# Editing a minibinder against a DUF4158 domain-containing protein

The target is a DUF4158 domain-containing protein from Actinomycetes.

Target sequence: MRQEWSPEELLANWTLVGGDWDLVANKSGTTRLGFSLLLKFFELEGRFPDVLEEVPPAAVEYVADLVKVPATDFTKYTLVGRTAEYHRKQIREALGFRPSTVADEKALAE

Starting binder sequence: MNVDELLDNFRKAAEKHSESKEAKKEFAKAVKELMKFLKESGLSNEEVKEIFKEYMKEPKARKSRFYLEAFLNLYLRQQ

Co-folded model of the target and the binder:
């Protein structure tokens, strides 16, 4: 994913809208921020990041402000482990609820 | 182009945003055009708030309402 994003591009691509807020409602701190960033990253790339540094710093700051969590909390998010596995499952289900969407996500993840 | 046309384009592009990579790019472009218009308009922050208040009344525009709120906050921060 490219690393430079204008404010207008951040708004268009990294804003939580509609049902996104339902998905984050029961999450707080590091997990709220980490989940939100994985959700929007997956929408854009059709895959999850391999390392936290793949998420653009401007996107971290933008989303952190939206969800009212310090941006530095993202450094505490762990991409490996049960919490991250659960978050990835939730995101796939939210975005790939239709059978064709699941196939598309698998193809894009390559 | 007037503010009503730019807001209509903004809302329309926001609805299509998830359909393709091109639609996401068009939405970012619509955001940029509305930002430029408002900065050059001479409208006060209060006048802009009133215009957006009118557009935020529509319950049918739930998705675009999130984007309008995000846009207004972004615009006001840059003032």
């Amino acid at each position: 994913m490219r690393q430079e994003w204008s404010p207008e591009e951040l708004l268009a691509n990294w804003t939580l809208v509609g049902g996104d807020w339902d998905l984050v409602a029961n999450k707080s701190g590091t997990t709220r921020l980490g989940f939100s960033l994985l959700l929007k990253f997956f929408e854009l790339e059709g895959r999850f990041p391999d390392v936290l540094e793949e998420v653009p710093p401007a996107a971290v700051e933008y989303v952190a402000d939206l969800v009212k969590v310090p941006a530095t909390d993202f450094t505490k998010y762990t991409l490996v482990g049960r919490t991250a596995e659960y978050h990835r499952k939730q995101i796939r289900e939210a975005l790939g609820f239709r059978p064709s969407t699941v196939a598309d996500e698998k193809a894009l993840a390559e | 182009m007037n503010v009503d046309e730019l807001l209509d384009n903004f809302r329309k592009a926001a609805e299509k945003h998830s359909e393709s990579k091109e639609a996401k790019k068009e939405f970012a472009k619509a955001v940029k055009e509305l930002m430029k218009f408002l900065k050059e308009s001479g409208l006060s922050n209060e006048e802009v708030k009133e215009i957006f208040k009118e557009y935020m009344k529509e319950p049918k525009a739930r998705k675009s309402r999130f984007y309008l709120e995000a846009f207004l906050n972004l615009y006001l921060r840059q003032q």

All structures and binding effects here are computed predictions, and only experiments could confirm them.

## 1. What does Ala28→Asn + Tyr67→Phe do?

Binder Ala28, in helix 2, touches target Glu9, while Tyr67, in helix 4, rests on target Thr15 and Val17. The pair is expected to hurt, so the starting design stays. Asn28 meets target Ala12 instead, and Phe67 adds target Leu11, but binder Phe66 and Ala70 lose contacts. That rearrangement may outweigh the gain.

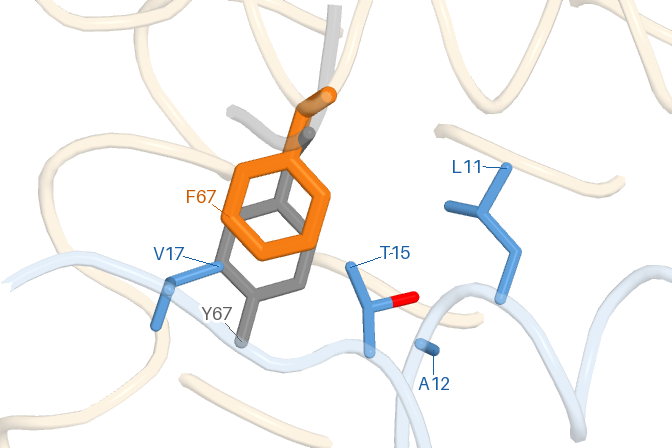
Tyr67→Phe near target Leu11, Thr15 and Val17, with the old side chain gray, the new one orange and target residues blue. Dashes in these pictures mark polar contacts in a single prediction; only those that persist from model to model count as bonds in the text.

## 2. How does Ala70→Ile fare?

Binder Ala70, in helix 4, sits against target Leu11. With isoleucine, the modelled interface deteriorates. Ile70 also reaches target Tyr62 and Leu66, yet binder Phe66 loses target Val17 and Gly18, and binder Leu74 loses target Pro7. The added bulk probably displaces its neighbors.

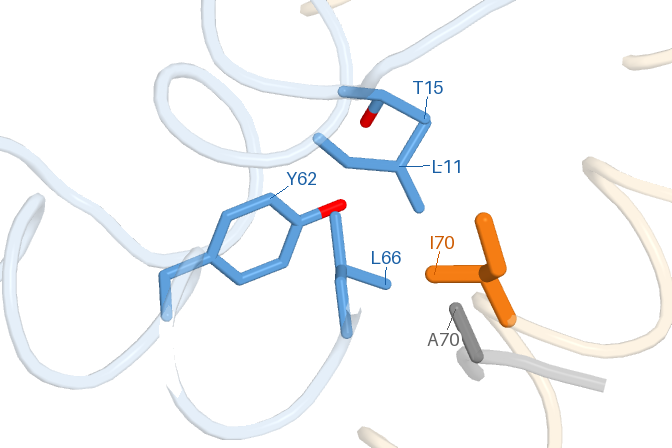
Ala70→Ile beside target Leu11, Tyr62 and Leu66.

## 3. What follows from Val31→Arg + Phe66→Arg?

Binder Val31, in helix 2, contacts target Glu8 and Leu11; Phe66, in helix 4, covers target Val17, Gly18 and Trp21. This variant is predicted to bind far more weakly, and no reliable binding arrangement emerges. Long, charged side chains may suit these largely nonpolar spots poorly, though either edit could be responsible.

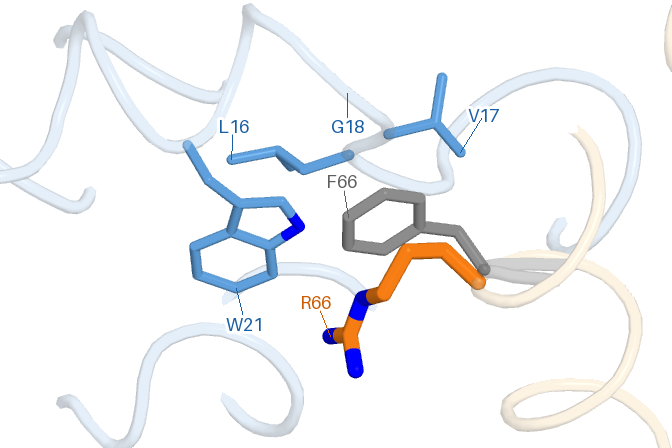
Phe66→Arg near target Val17, Gly18 and Trp21, with the variant overlaid on the earlier design's pose.

## 4. What about Phe66→Asp + Asn73→Ile?

Binder Phe66 lies against target Val17, Gly18 and Trp21, while Asn73, further along helix 4, makes no lasting contact. The modelled interface improves, and both edits carry forward. Asp66 still touches target Val17 and forms hydrogen bonds to the Gly18 backbone and Trp21. Ile73 settles against target Asp65 and Leu66. Both the polar anchoring and the added packing could contribute.

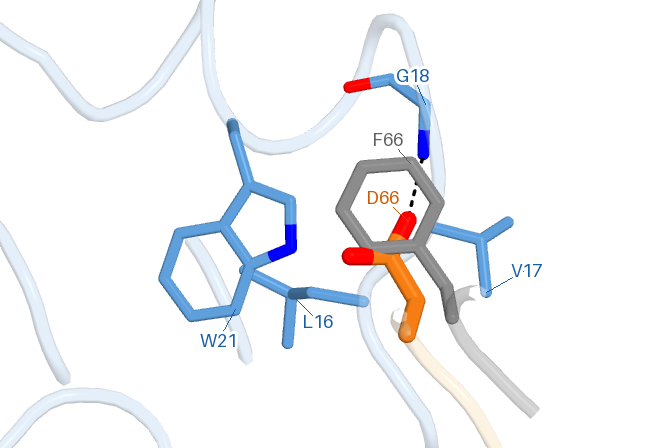
Phe66→Asp beside target Val17, Gly18 and Trp21.

## 5. What does Ile73→Val change?

Binder Ile73 leans on target Asp65 and Leu66. Compared with the best design so far, valine is expected to hurt. Val73 only grazes target Asp65, and binder Tyr67 loses target Leu11. One carbon shorter, valine seems unable to span the gap.

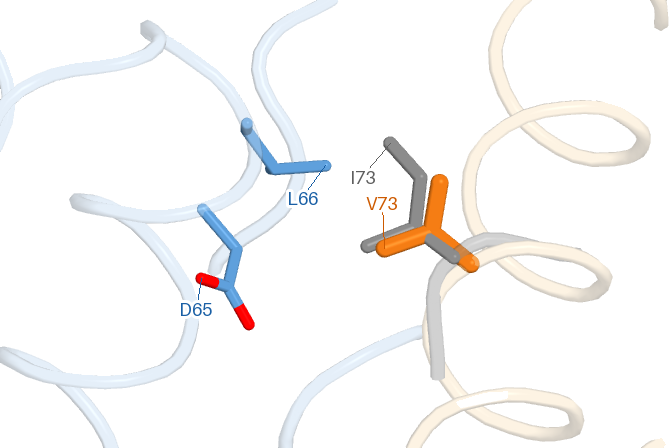
Ile73→Val opposite target Asp65 and Leu66.

## 6. How does Leu74→Val compare?

Binder Leu74, in helix 4, nestles among target Pro7, Leu11 and Tyr62. The variant is predicted to bind more weakly. Val74 only brushes those residues, and binder Arg77 loses a salt bridge to target Glu61. This hydrophobic patch apparently needs leucine's reach.

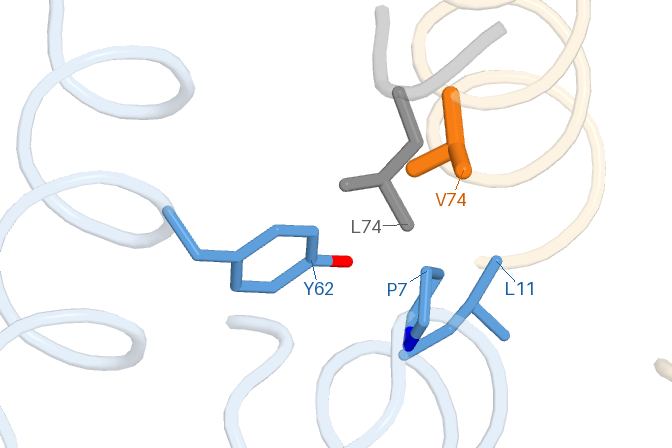
Leu74→Val among target Pro7, Leu11 and Tyr62.

## 7. What comes of Asp66→Glu + Phe71→Tyr?

Binder Asp66 hydrogen-bonds to target Gly18 and Trp21, and Phe71, also in helix 4, touches target Leu11. The modelled interface deteriorates sharply. Glu66 keeps the Gly18 bond but loses the one to Trp21. Tyr71 still meets target Leu11, though binder Val31 no longer does. The longer acid may fit poorly, or the new hydroxyl may disturb nonpolar packing.

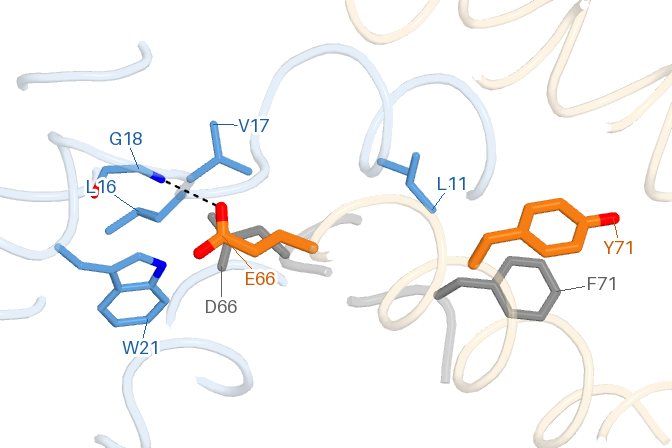
Asp66→Glu + Phe71→Tyr near target Leu11, Gly18 and Trp21.

## 8. What is the effect of Arg77→Tyr + Gln78→Glu?

Near the binder's C-terminus, Arg77 forms salt bridges with target Glu61 and Asp65, and Gln78 skims target Pro7. These edits are expected to hurt greatly. Glu78 rests on Pro7, but Tyr77 finds no stable partner. Removing a positive charge opposite the target's acids is a plausible cause, and the new negative charge may compound it.

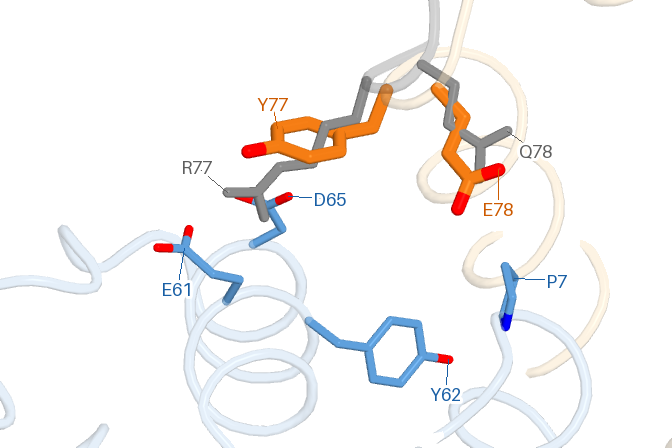
Arg77→Tyr + Gln78→Glu near target Pro7, Glu61 and Asp65.

## 9. How does Ala70→Phe + Phe71→Pro turn out?

Binder Ala70 now lightly touches target Leu11, Thr15, Tyr62 and Leu66, while Phe71 contacts Leu11. Predicted binding is much weaker, and the complex has no dependable pose. The ring at 70 may crowd the target, while proline, lacking a backbone NH, may disrupt helix 4.

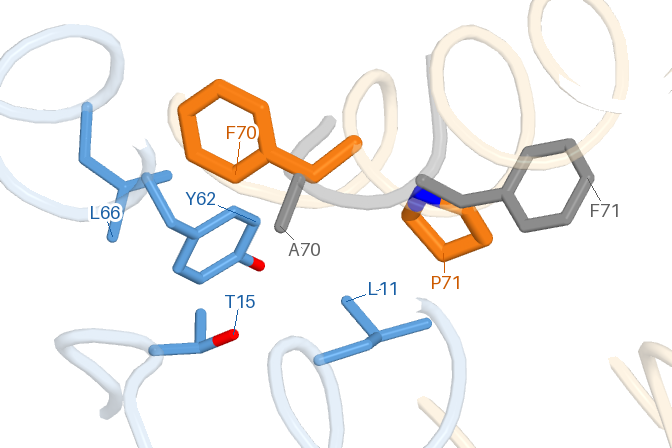
Ala70→Phe + Phe71→Pro near target Leu11, Thr15, Tyr62 and Leu66.

## 10. What happens with Asp66→Lys?

Binder Asp66 touches target Val17 and hydrogen-bonds to Gly18 and Trp21. Reversing its charge makes the modelled interface deteriorate severely. Lys66 merely lies against Trp21, with neither bond. The target's backbone and indole NH groups likely call for an acceptor, which lysine's side chain cannot supply.

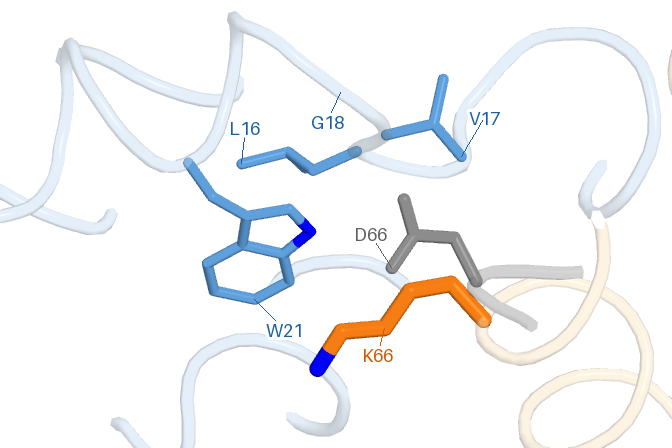
Asp66→Lys beside target Val17, Gly18 and Trp21.

## 11. Where does Phe10→Asp + Ala70→Tyr lead?

Binder Phe10, in helix 1, contacts target Leu11, which Ala70 grazes along with Thr15, Tyr62 and Leu66. The variant is predicted to bind far more weakly, and its placement on the target is uncertain. A charge beside Leu11 could be costly, as could another large residue at 70.

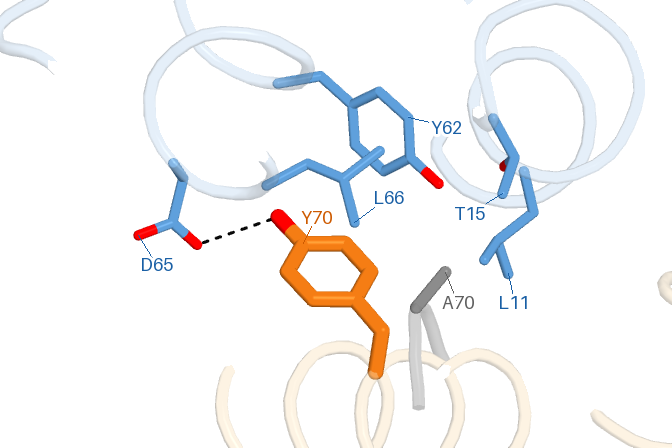
Ala70→Tyr near target Leu11, Thr15, Tyr62 and Leu66.

## 12. What does Asp66→Phe + Ile73→Lys do?

Binder Asp66 bonds to target Gly18 and Trp21, while Ile73 covers target Asp65 and Leu66. The combination is expected to hurt. Phe66 touches Trp21 without hydrogen bonding, and Lys73 trades its packing for a salt bridge to target Asp65. Another bridge appears between binder Lys24 and target Glu43, but these charge pairs apparently cannot replace what is lost.

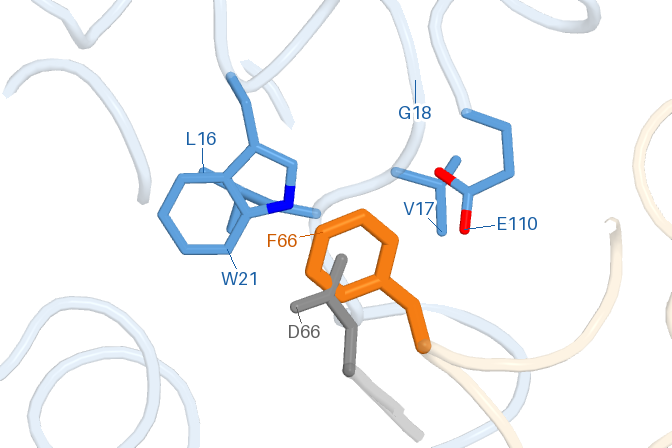
Asp66→Phe beside target Val17, Gly18 and Trp21.

## 13. How does Met35→Ala fare?

Binder Met35, in helix 2, makes only glancing contact with target Pro7. The modelled interface deteriorates with alanine. Ala35 has no consistent target contact, and binder Tyr67 loses target Leu11. Methionine may support the surrounding packing more than its light touch suggests.

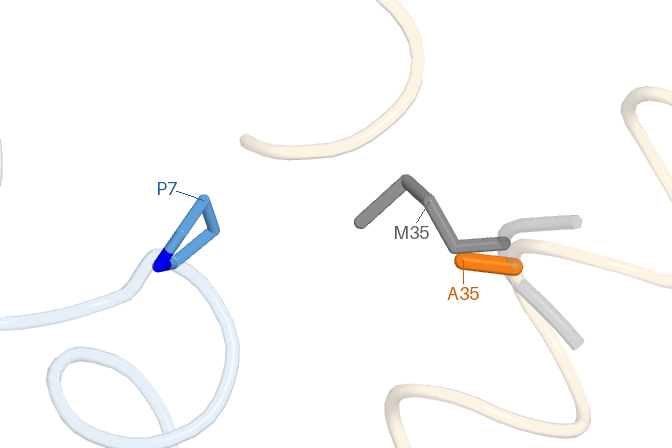
Met35→Ala near target Pro7.

## 14. What about Ala28→Glu?

Binder Ala28 now sits against target Glu8. This variant is predicted to bind much more tightly and becomes the best design so far. Glu28 contacts target Glu8 and Glu9, and binder Lys24 gains target Asn13. Glu28 might help position Lys24, but the contacts do not fully explain the gain, since like charges now sit close together at target Glu9.

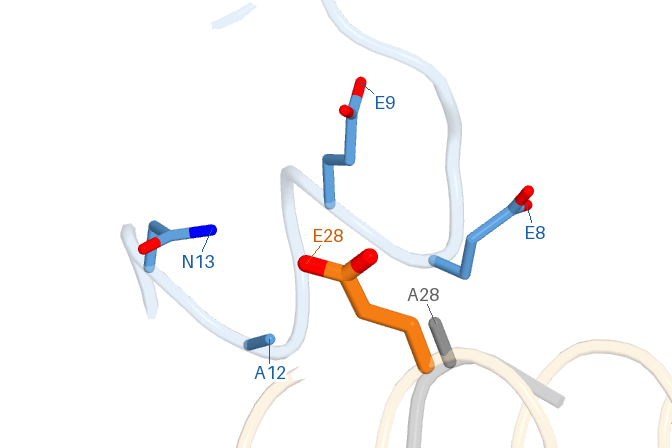
Ala28→Glu near target Glu8, Glu9 and Asn13.

## 15. What follows from Glu28→Leu + Leu74→Phe?

Binder Glu28 lies along target Glu8 and Glu9, and Leu74 touches target Pro7 and Tyr62. The pair is expected to hurt considerably. Both replacements keep those contacts, but binder Lys24 loses its packing and hydrogen bond with target Asn13. This fits a supporting role for Glu28, although the bulkier Phe74 could also be responsible.

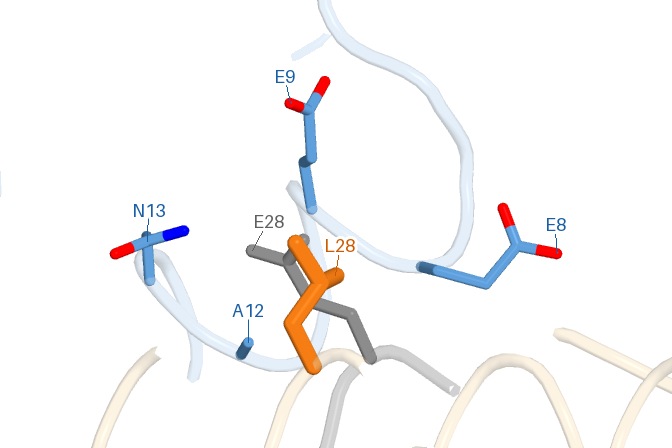
Glu28→Leu near target Glu8, Glu9 and Asn13.

## 16. How does Ala70→Gly + Arg77→Lys compare?

Binder Ala70 skims target Leu11, Thr15, Tyr62 and Leu66, while Arg77 packs and forms a salt bridge with target Asp65. The modelled interface improves, so both edits are kept. Gly70 makes only faint contact, and Lys77 preserves the bridge. Binder Ile73 gains target Tyr62, binder His17 hydrogen-bonds to the target's Ala12 backbone, and binder Asp66 recovers its bond to target Trp21, absent from the preceding best model. Glycine may let helix 4 settle closer, but its contribution cannot be separated from lysine's.

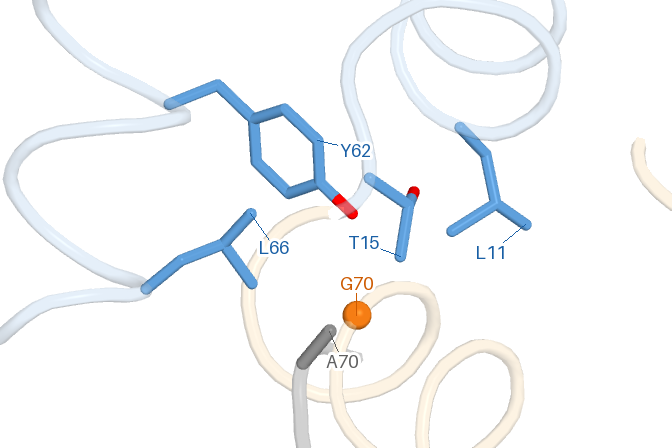
Ala70→Gly beside target Leu11, Tyr62 and Leu66.

## 17. What comes of Tyr67→Pro + Ile73→Met?

Binder Tyr67 spans target Leu11, Thr15 and Val17, and Ile73 meets target Tyr62, Asp65 and Leu66. Predicted binding becomes far weaker. Met73 keeps the same partners, but Pro67 only brushes Thr15 and Val17. The binder shifts, and its Phe10, His17 and Glu28 lose contacts. Replacing a broad ring with helix-distorting proline is the likelier cause, though unproven.

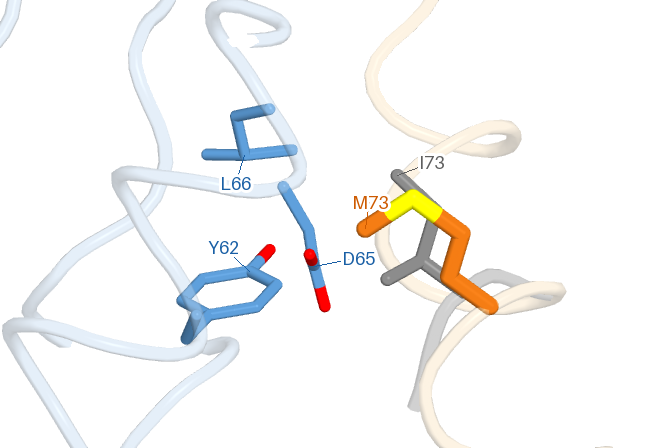
Ile73→Met against target Tyr62, Asp65 and Leu66.

## 18. What does Phe27→Met change?

Binder Phe27, in helix 2, rests on target Leu11 and Ala12. Methionine is expected to hurt. Met27 keeps only Ala12, and binder Phe71 also loses target Leu11. The rigid ring probably organizes this hydrophobic cluster better than a flexible chain does.

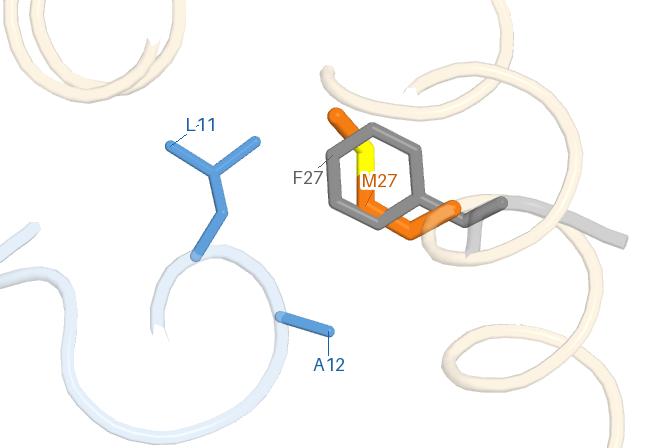
Phe27→Met beside target Leu11 and Ala12.

## 19. What happens with Val31→Phe + Asp66→Leu?

Binder Val31 touches target Glu8 and Leu11; Asp66 contacts target Leu16 and Val17 and hydrogen-bonds to Gly18 and Trp21. The modelled interface deteriorates. Phe31 adds target Pro7, and the new leucine meets target Leu16 and Leu66. However, both hydrogen bonds vanish, and binder Lys24 loses target Asn13. The extra nonpolar contact seems insufficient to compensate.

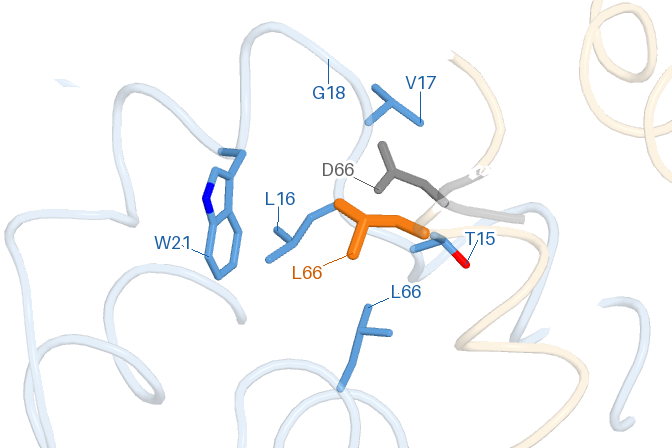
Asp66→Leu near target Leu16, Gly18, Trp21 and Leu66.

## What this target wants from a binder

Variant 16 is the best overall, carrying Ala28→Glu + Phe66→Asp + Ala70→Gly + Asn73→Ile + Arg77→Lys. It is predicted to bind much more tightly than the starting design, with a confidently modelled interface.

Final binder sequence: MNVDELLDNFRKAAEKHSESKEAKKEFEKAVKELMKFLKESGLSNEEVKEIFKEYMKEPKARKSRDYLEGFLILYLKQQ

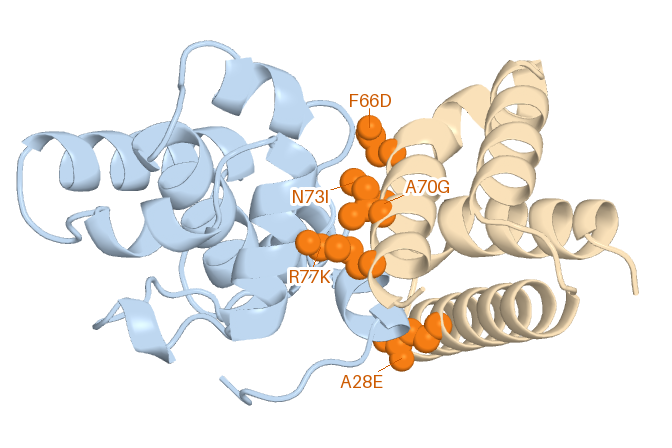
The whole final complex, with the target pale blue, the binder pale orange and side chains that differ from the start as orange spheres.

The predictions favor a hydrophobic cluster around target Leu11, built from binder Phe10, Phe27, Val31, Tyr67, Phe71 and Leu74. Binder Ile73 extends the packing to target Tyr62 and Leu66, and Met35 covers target Pro7. Shortening 35, 73 or 74, or replacing the ring at 27, is expected to hurt.

Around that cluster, they favor specific polar residues: aspartate at binder 66 for target Gly18 and Trp21, a positive charge at 77 for target Asp65, and glutamate at 28 despite its acidic neighbors, with binder Lys24 reaching target Asn13.

They also favor keeping binder position 70 very small. Bulk there and lysine at 66 are disfavored, as are prolines in helix 4 and new charges facing target Leu11, although those last two appear only in combined edits.